Student: The target is an Acinetobacter protein containing a TetR transcriptional regulator C-terminal domain, Proteobacteria type.

Target sequence: MCQRALSIIYLPEAMKLDRVLFELAAEQSPLTQQFFDASHSRMGNVWCGFFEQAITLNFIQADDPLKQTELIVALMLGTRHHKVLLGLDSVPTTVEIEQMIEQAIELFLLKYQPKF

Starting binder: MRLSKSELRKSIKRNFREFLEEMDDKFWKKQGRKQVKEFARSIKAIVKKLARKLMKSSGRSPEAARRRRRLGERLLDAIDEFAEKIEEEIEEAE

In silico complex, binder last:
Amino acid sequence: MCQRALSIIYLPEAMKLDRVLFELAAEQSPLTQQFFDASHSRMGNVWCGFFEQAITLNFIQADDPLKQTELIVALMLGTRHHKVLLGLDSVPTTVEIEQMIEQAIELFLLKYQPKF
Amino acid sequence: MRLSKSELRKSIKRNFREFLEEMDDKFWKKQGRKQVKEFARSIKAIVKKLARKLMKSSGRSPEAARRRRRLGERLLDAIDEFAEKIEEEIEEAE
């Protein structure tokens, strides 16, 4: 999920959609929320399902799966995603993506590793 | 049974990472291929409907109306390109 999710997020086609969403926000369009819900929130629900299963299997501690989704996404994206959207940084390489995922999982597990 | 703290932490991390990768395979490559196509088509339909609403809305000025039309046109193009790319990714994941 993490490797593919980041690869999709950084597709030129996906970045184009995100830039349009930022322009809608700048226009203060009431449609901004609807576009976000149709795209980003739908993928978040898929991740919530993964975290519910991980909790049931005791791979991680129980908490709100939405909070867990929001945390791991924030950790994976860091500030790099914003800079790339602004044209201030390059799309991360495959090696950089692997490093970002590894760090995100490490930090996530500082909070959510199972108790024994 | 006598793992160091470092070894235990590596095992926990490996188990969680492998779980996430297994869920990704189920979603994208095995049981989920039809669901991913339906997911992409649903997003495309919703975004196109919203883009058309944006293009029909009156701006407060002729300049604002032009900006909204341009944004709507860019959104229609972008969602078509994105949906096509996602379908290519599904086919390449075979």

Tutor: All structures and binding effects here are computed, not measured.

Student: Binder residues Ser6 and Lys49 have no steady contacts, while Lys85 touches the target's Leu11 and Glu13. Does Ser6Asn/Lys49Leu/Lys85Arg weaken the interaction?

Tutor: No, the predicted interaction is essentially unaffected. Arg85 adds a salt bridge to target Glu13, but binder Asp24 loses one. The starting design remains our reference, the best so far.

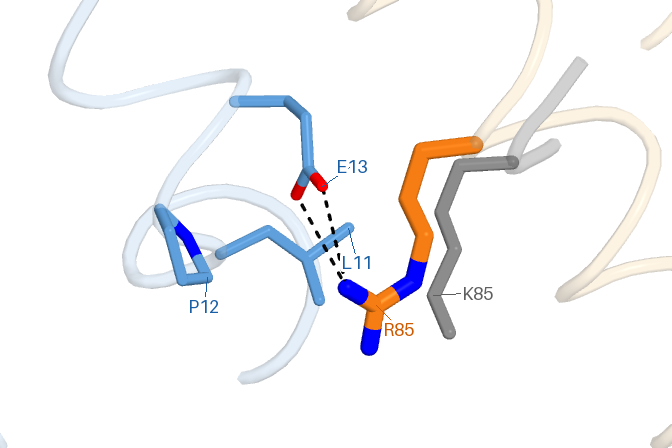
Lys85Arg beside target Leu11 and Glu13, with the old side chain gray, the new orange and target residues blue. Only one of the repeated predictions is pictured each time, with dashes for its possible hydrogen bonds; the text counts only contacts that most of the models share.

Student: Phe16 contacts the target's Phe51, Ile60, Phe108 and Leu109, Met23 its Phe50, and Phe82 its Ile8, Glu13, Ala14 and Leu17. What would you expect from Phe16Gln/Met23Gln/Phe82Leu?

Tutor: Much weaker predicted binding. No reliable placement emerges. Polar glutamines probably suit these greasy surfaces poorly, though no single mutation can be blamed.

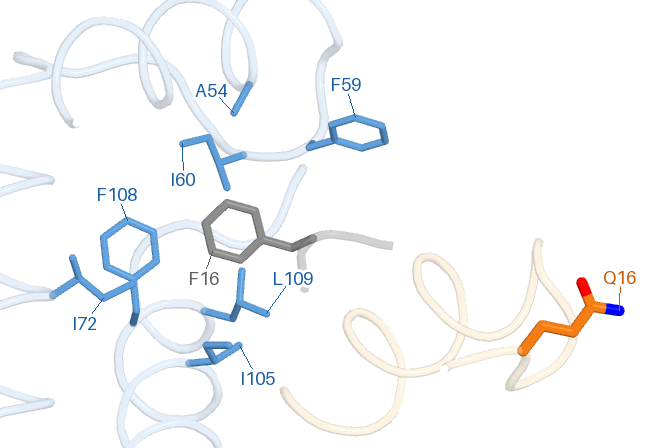
Phe16Gln overlaid near target Ile60, Phe108 and Leu109.

Student: Leu50 rests against target Gln34 and Phe35, and Glu89 grazes target Arg4. Is Leu50Val/Glu89Asp likely to make the binder stickier?

Tutor: No, likely unchanged. Val50 meets target Leu31 instead, perhaps trading one hydrophobic contact for another, and Asp89 merely brushes target Leu11.

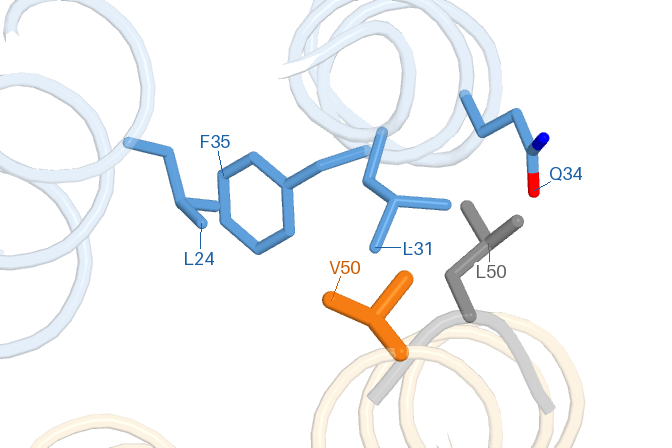
Leu50Val near target Leu31, Gln34 and Phe35.

Student: Glu81 forms a salt bridge with target Lys16. Would you keep or drop Leu50Met/Glu81Tyr, which also replaces that leucine?

Tutor: Drop it; predicted binding suffers. Met50 touches target Leu31 and Phe35, while Tyr81 leans on target Glu13. The lost charge pair is a plausible cause.

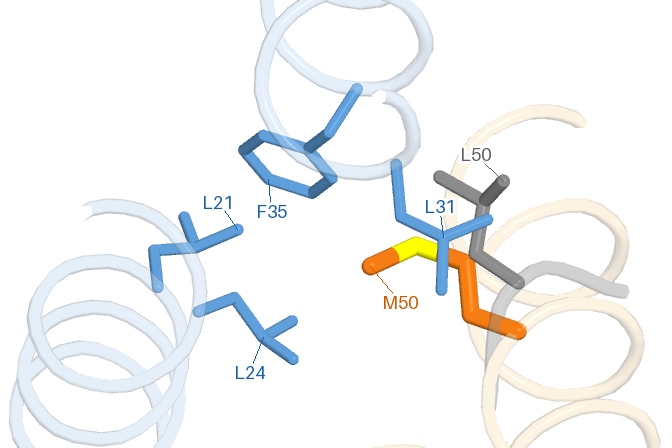
Leu50Met near target Leu31 and Phe35.

Student: Phe27 touches the target's Val46 and Phe50, Val47 its Phe35, and Ile79 its Leu17. Does binding get worse or better with Phe27Met/Val47Ala/Ile79Met?

Tutor: Neither, by prediction. Met27 meets target Met43 and Phe50. Ala47 nearly loses target Phe35, but Met79 reaches it, possibly compensating.

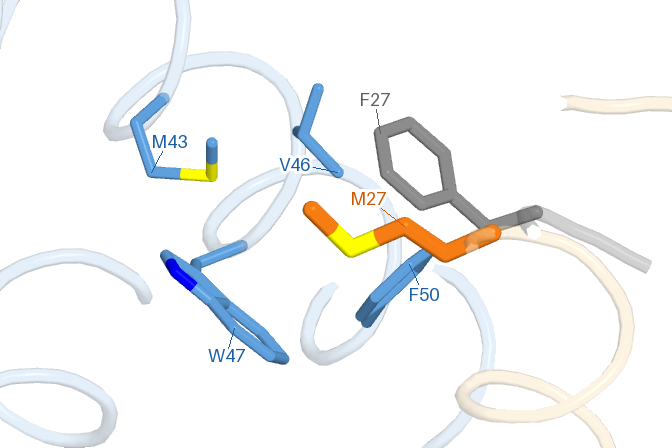
Phe27Met near target Met43, Val46 and Phe50.

Student: Phe19 lies against target Phe50, Gln53, Ala54, Leu57 and Phe59, and Arg67 pairs with target Glu27. Is Phe19Leu/Arg67Tyr expected to enhance or reduce affinity?

Tutor: Expected to do neither. Leu19 keeps the same partners, suggesting the ring is dispensable. Tyr67 trades the salt bridge for a hydrogen bond to target Glu23.

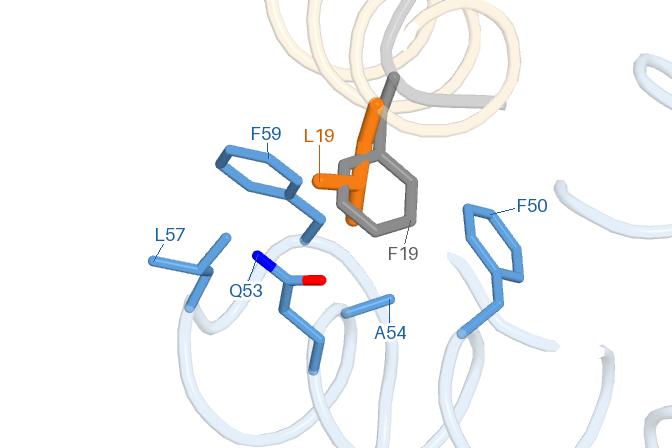
Phe19Leu near target Phe50, Leu57 and Phe59.

Student: Asp24 hydrogen-bonds to the backbone of target Met1 and pairs with target Arg4. Does Phe19Leu/Asp24Glu/Lys85Arg, which repeats two earlier mutations, weaken the interaction?

Tutor: No, the predicted interaction tightens, and this becomes the reference. Glu24 touches target Met1 and Cys2 and hydrogen-bonds to the Arg4 backbone. Leu19 keeps its partners, and Arg85 bridges to target Glu13. Both appeared in neutral mutants, so glutamate's longer reach may matter, though it isn't tested alone.

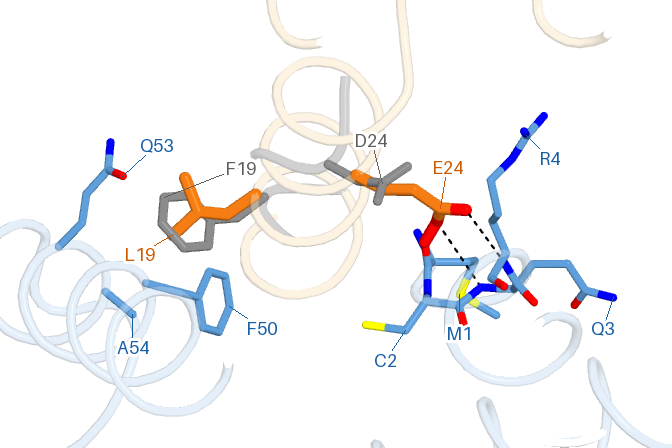
Phe19Leu and Asp24Glu with target Met1, Cys2, Arg4 and Phe50.

Student: Val47 and Leu50 both touch target Phe35, while Arg68 has no steady partner. What would you expect from Val47Ala/Leu50Met/Arg68Leu?

Tutor: Probably no change in binding. Ala47 again recedes, while Met50 spans target Leu24, Leu31 and Phe35, and Leu68 touches target Glu27. Gains and losses may cancel.

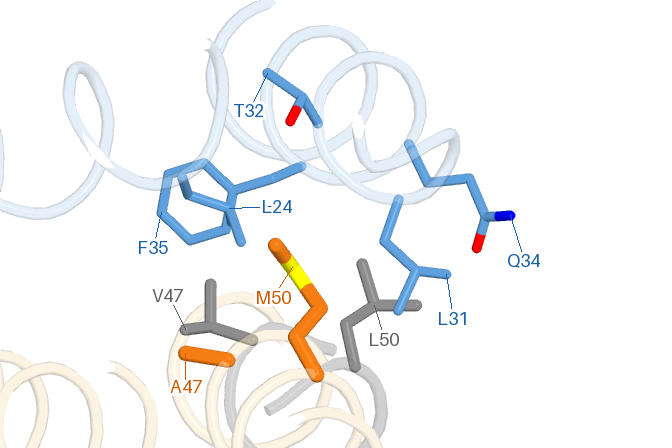
Leu50Met and Val47Ala near target Leu24, Leu31 and Phe35.

Student: Gln35 has no steady contact, Phe39 lies on target Arg42, and Leu71 touches target Glu23, Leu24 and Glu27. Is Gln35Glu/Phe39Trp/Leu71Ile likely to make the binder stickier?

Tutor: Yes, likely stickier, so all three join the reference. Glu35 forms a salt bridge with target Arg42, Trp39 rests against that arginine, and Ile71 retains both glutamate contacts. An acid plus a broad ring plausibly suits arginine's flat, positive group, but the credit can't be divided.

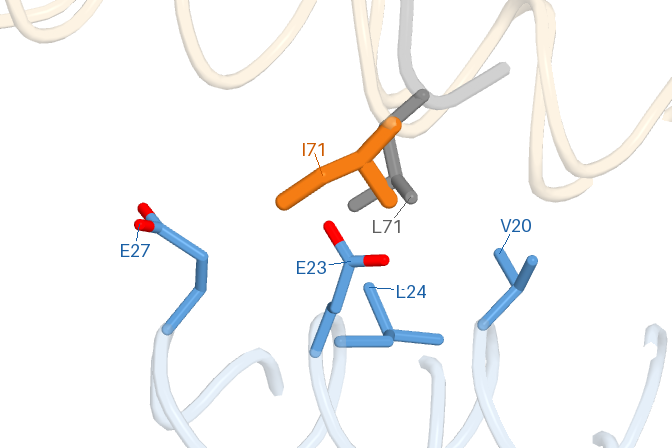
Leu71Ile near target Glu23, Leu24 and Glu27.

Student: Ile46 touches target Ala38, and Leu50 target Phe35. Would you keep or drop Ile46Val/Leu50Met?

Tutor: Either way; predicted binding doesn't shift, so the reference stays. Val46 adds target Gln34 and Met50 adds target Leu31. More neighbours need not mean a better fit.

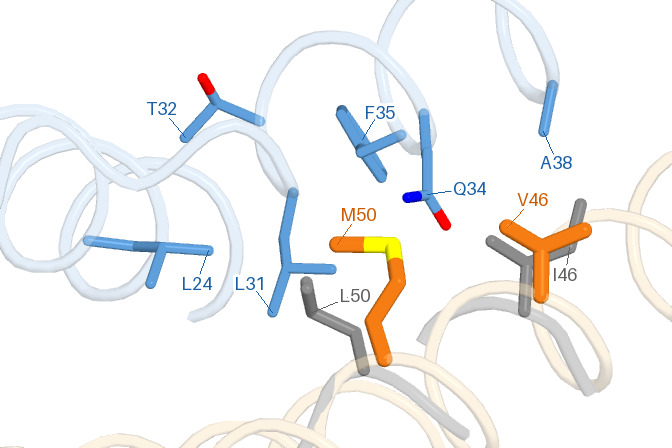
Leu50Met and Ile46Val near target Leu31, Gln34, Phe35 and Ala38.

Student: Phe16 and Leu19 fill the hydrophobic patch around target Phe50, and Leu20 touches target Cys2, Trp47, Phe50 and Ile105. Does binding get worse or better with Phe16Gln/Leu19Arg/Leu20Val?

Tutor: Far worse, most likely. The binder shifts, leaving Gln16 with only target Pro114, Arg19 with only target Phe59, and Val20 scarcely reaching target Phe50. Polar, charged or shortened side chains probably cannot fill this patch.

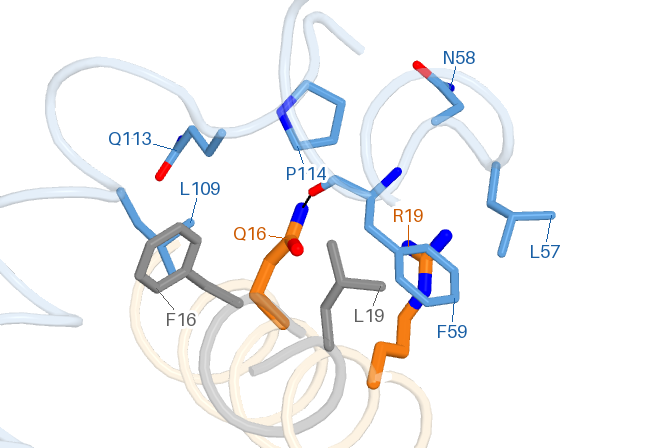
Phe16Gln and Leu19Arg near target Phe59 and Pro114.

Student: Met23 contacts target Val46 and Phe50, and Phe27 target Met43 and Val46. Is Met23Trp/Phe27Val expected to enhance or reduce affinity?

Tutor: Expected to enhance it, making this the reference. Trp23 keeps both partners, adds target Met1 and Gly49, and hydrogen-bonds to target Gln53. Val27 retains only Val46. Tryptophan offers a wide face and a hydrogen-bond donor, and shrinking its neighbour one helical turn away may make room.

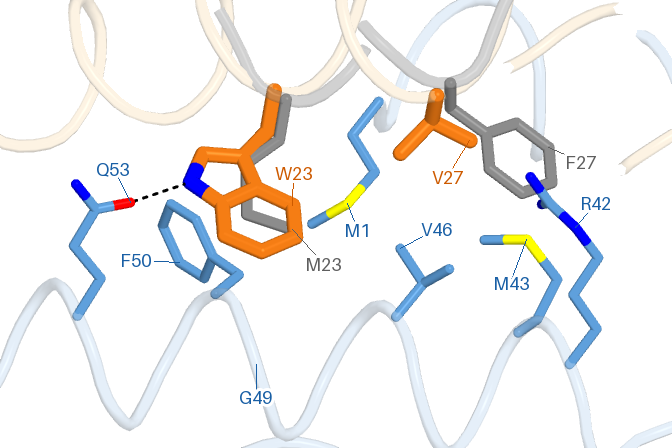
Met23Trp and Phe27Val near target Val46, Gly49, Phe50 and Gln53.

Student: Arg9 now only grazes target Gln113, and Leu50 touches target Gln34 and Phe35. Does Arg9Pro/Leu50Met weaken the interaction?

Tutor: No, the prediction is essentially unaffected. Pro9 is equally peripheral, which may excuse a helix-disrupting residue, and Met50 meets target Leu31 and Phe35. Methionine's repeated tolerance points to Glu81Tyr as the earlier problem.

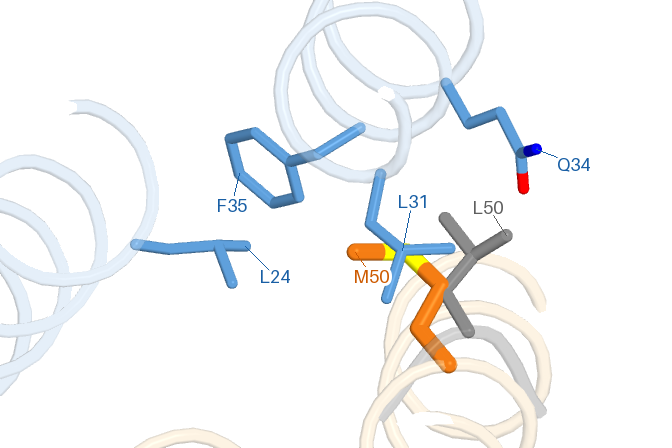
Leu50Met near target Leu31, Gln34 and Phe35.

Student: Leu20 sits against the target's Trp47 patch, Ile71 against its Glu23, Leu24 and Glu27, and Phe82 against its Ile8 and Leu17 region. What would you expect from Leu20Arg/Ile71Trp/Phe82Val?

Tutor: Probably much weaker binding. Arg20 loses target Cys2 and Trp47, and Val82 loses target Ile8, although Trp71 hydrogen-bonds to target Glu23. Placing charge among hydrophobic residues and removing a ring could both be costly.

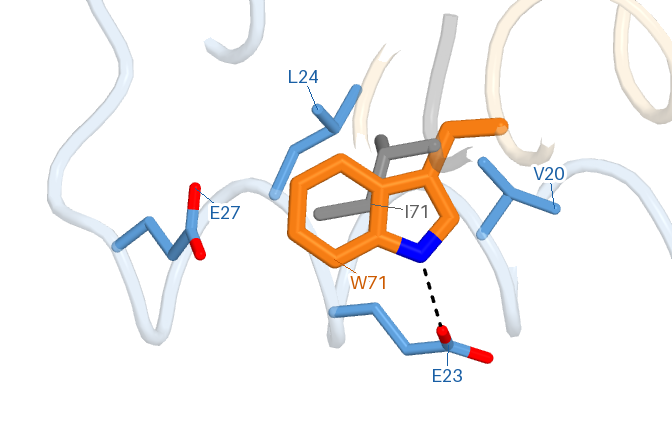
Ile71Trp near target Val20, Glu23, Leu24 and Glu27.

Student: Besides Ile71, take Asp77, which brushes target Lys16, and Glu89, which touches target Leu11. Is Ile71Tyr/Asp77Ser/Glu89Leu likely to make the binder stickier?

Tutor: No, likely less sticky. Tyr71 hydrogen-bonds to target Glu27, Leu89 keeps target Leu11, and Ser77 loses contact. Binder Arg85 loses its salt bridge, but the contacts offer no clear explanation.

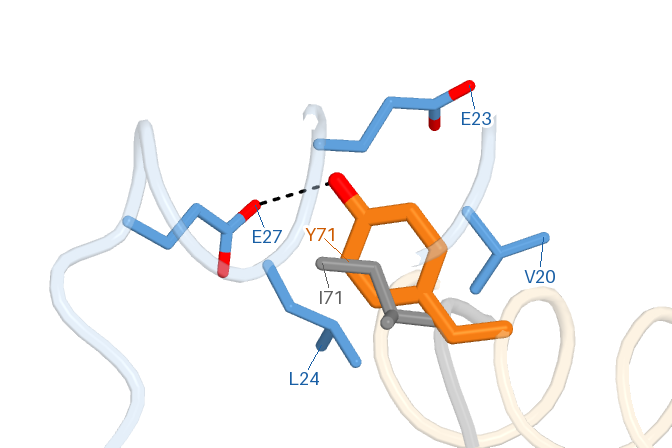
Ile71Tyr near target Glu23, Leu24 and Glu27.

Student: In the reference, Asp77 skims target Lys16, and Arg85 touches target Leu11 and pairs with Glu13. Would you keep or drop Asp77Glu/Arg85Ala?

Tutor: Either way; computed binding holds steady, and the reference stays. Ala85 gives up its salt bridge while Glu77 gains one with target Lys16, perhaps an even exchange.

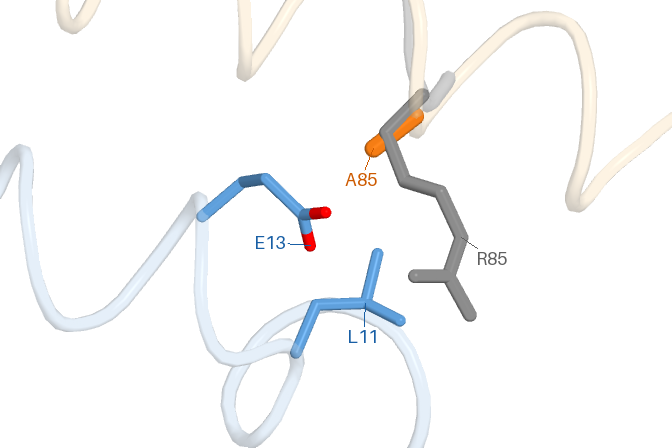
Arg85Ala beside target Leu11 and Glu13.

Student: Glu24 hydrogen-bonds to the target's Met1 backbone, Arg74 pairs with its Glu23, and Glu81 with its Lys16. Does binding get worse or better with Glu24Pro/Arg74Gln/Glu81Met?

Tutor: Much worse, by prediction. All three polar links vanish, with Gln74 barely reaching the target and Met81 resting on target Glu13. Proline may also distort the first helix.

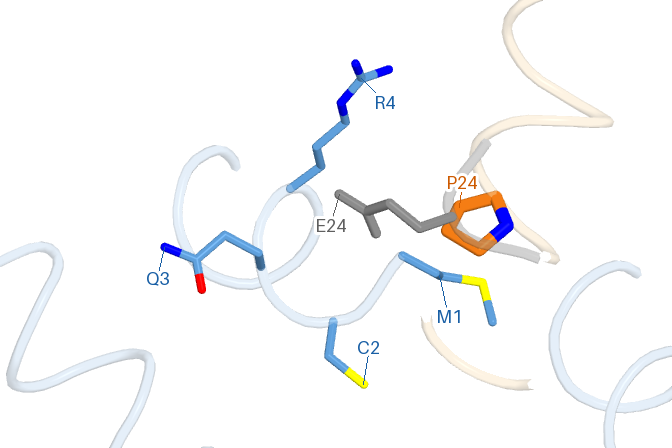
Glu24Pro near target Met1, Cys2 and Arg4.

Student: Ile12 contacts target Leu109, Gln113, Pro114 and Phe116, and Leu19 the patch around target Leu57. Is Ile12Leu/Leu19Phe expected to enhance or reduce affinity?

Tutor: Expected to reduce it greatly. Leu12 loses target Leu109 and Gln113, and binder Phe16 and Leu20 also shed contacts. Phe19 keeps its partners and was tolerated before, so I suspect isoleucine's shape matters, although Phe19 might now crowd binder Trp23.

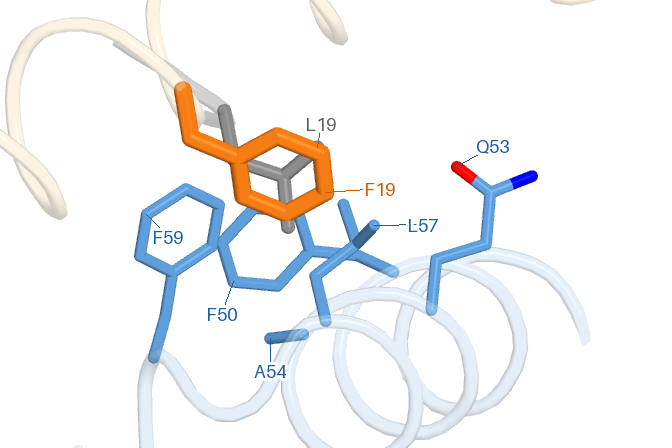
Leu19Phe near target Phe50, Leu57 and Phe59.

Student: Lys13, Glu81 and Arg85 form salt bridges with target Glu102, Lys16 and Glu13, respectively. Does Lys13Gln/Glu81His/Arg85Met weaken the interaction?

Tutor: Yes, it is predicted to weaken it greatly. The new side chains still touch the target, but all three bridges disappear, suggesting that contact cannot replace complementary charge.

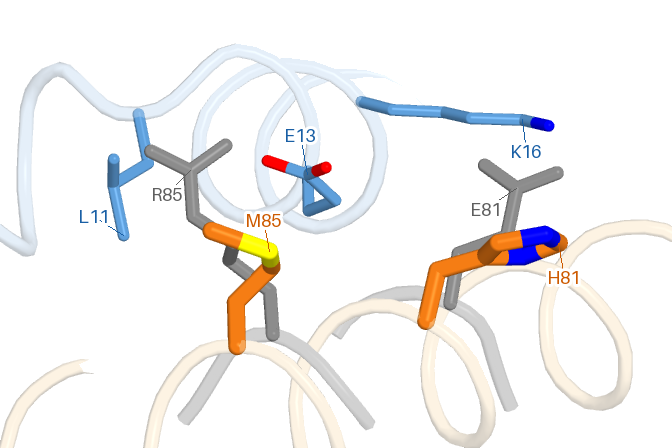
Arg85Met and Glu81His near target Leu11, Glu13 and Lys16.

Student: Which design is best overall?

Tutor: The reference carrying Phe19Leu/Met23Trp/Asp24Glu/Phe27Val/Gln35Glu/Phe39Trp/Leu71Ile/Lys85Arg, predicted to bind far better than the start.

Final binder: MRLSKSELRKSIKRNFRELLEEWEDKVWKKQGRKEVKEWARSIKAIVKKLARKLMKSSGRSPEAARRRRRIGERLLDAIDEFAERIEEEIEEAE

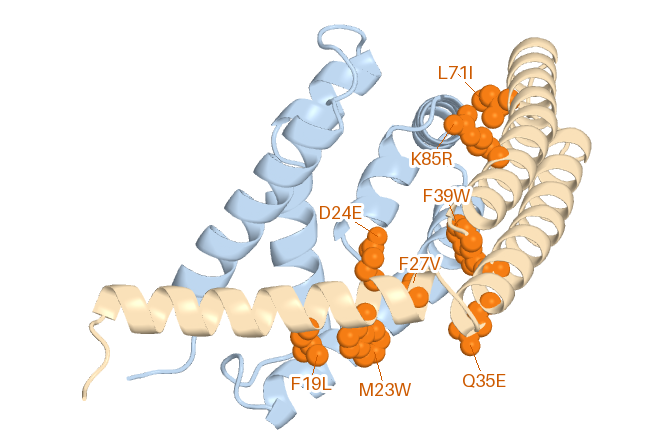
The final complex, with the target pale blue, the binder pale orange and mutated side chains as orange spheres.

Student: What does this target want from a binder?

Tutor: The predictions favor a hydrophobic face on the first helix, with Ile12, Phe16, Leu19 and Leu20 covering the target's Trp47, Phe50, Phe59 and Leu109 region. They also favor Trp23 beside a small Val27, and Phe82 against target Ile8 and Leu17.

Around these, they favor matched charges: Lys13 for target Glu102, Arg74 for target Glu23, Glu81 for target Lys16, and Glu35, alongside Trp39, for target Arg42. Glu24 reaches the backbone at the target's N-terminus. Binder positions 46, 47 and 50 appear to accept other modest hydrophobic residues.

They disfavor mutants that put polar or charged groups at binder positions 16, 19 or 20, shrink Phe82, swap Ile12 for leucine, place large rings at 71, or strip salt bridges without replacement, especially Glu81's. Since mutations always came in groups, each single-position preference remains an inference.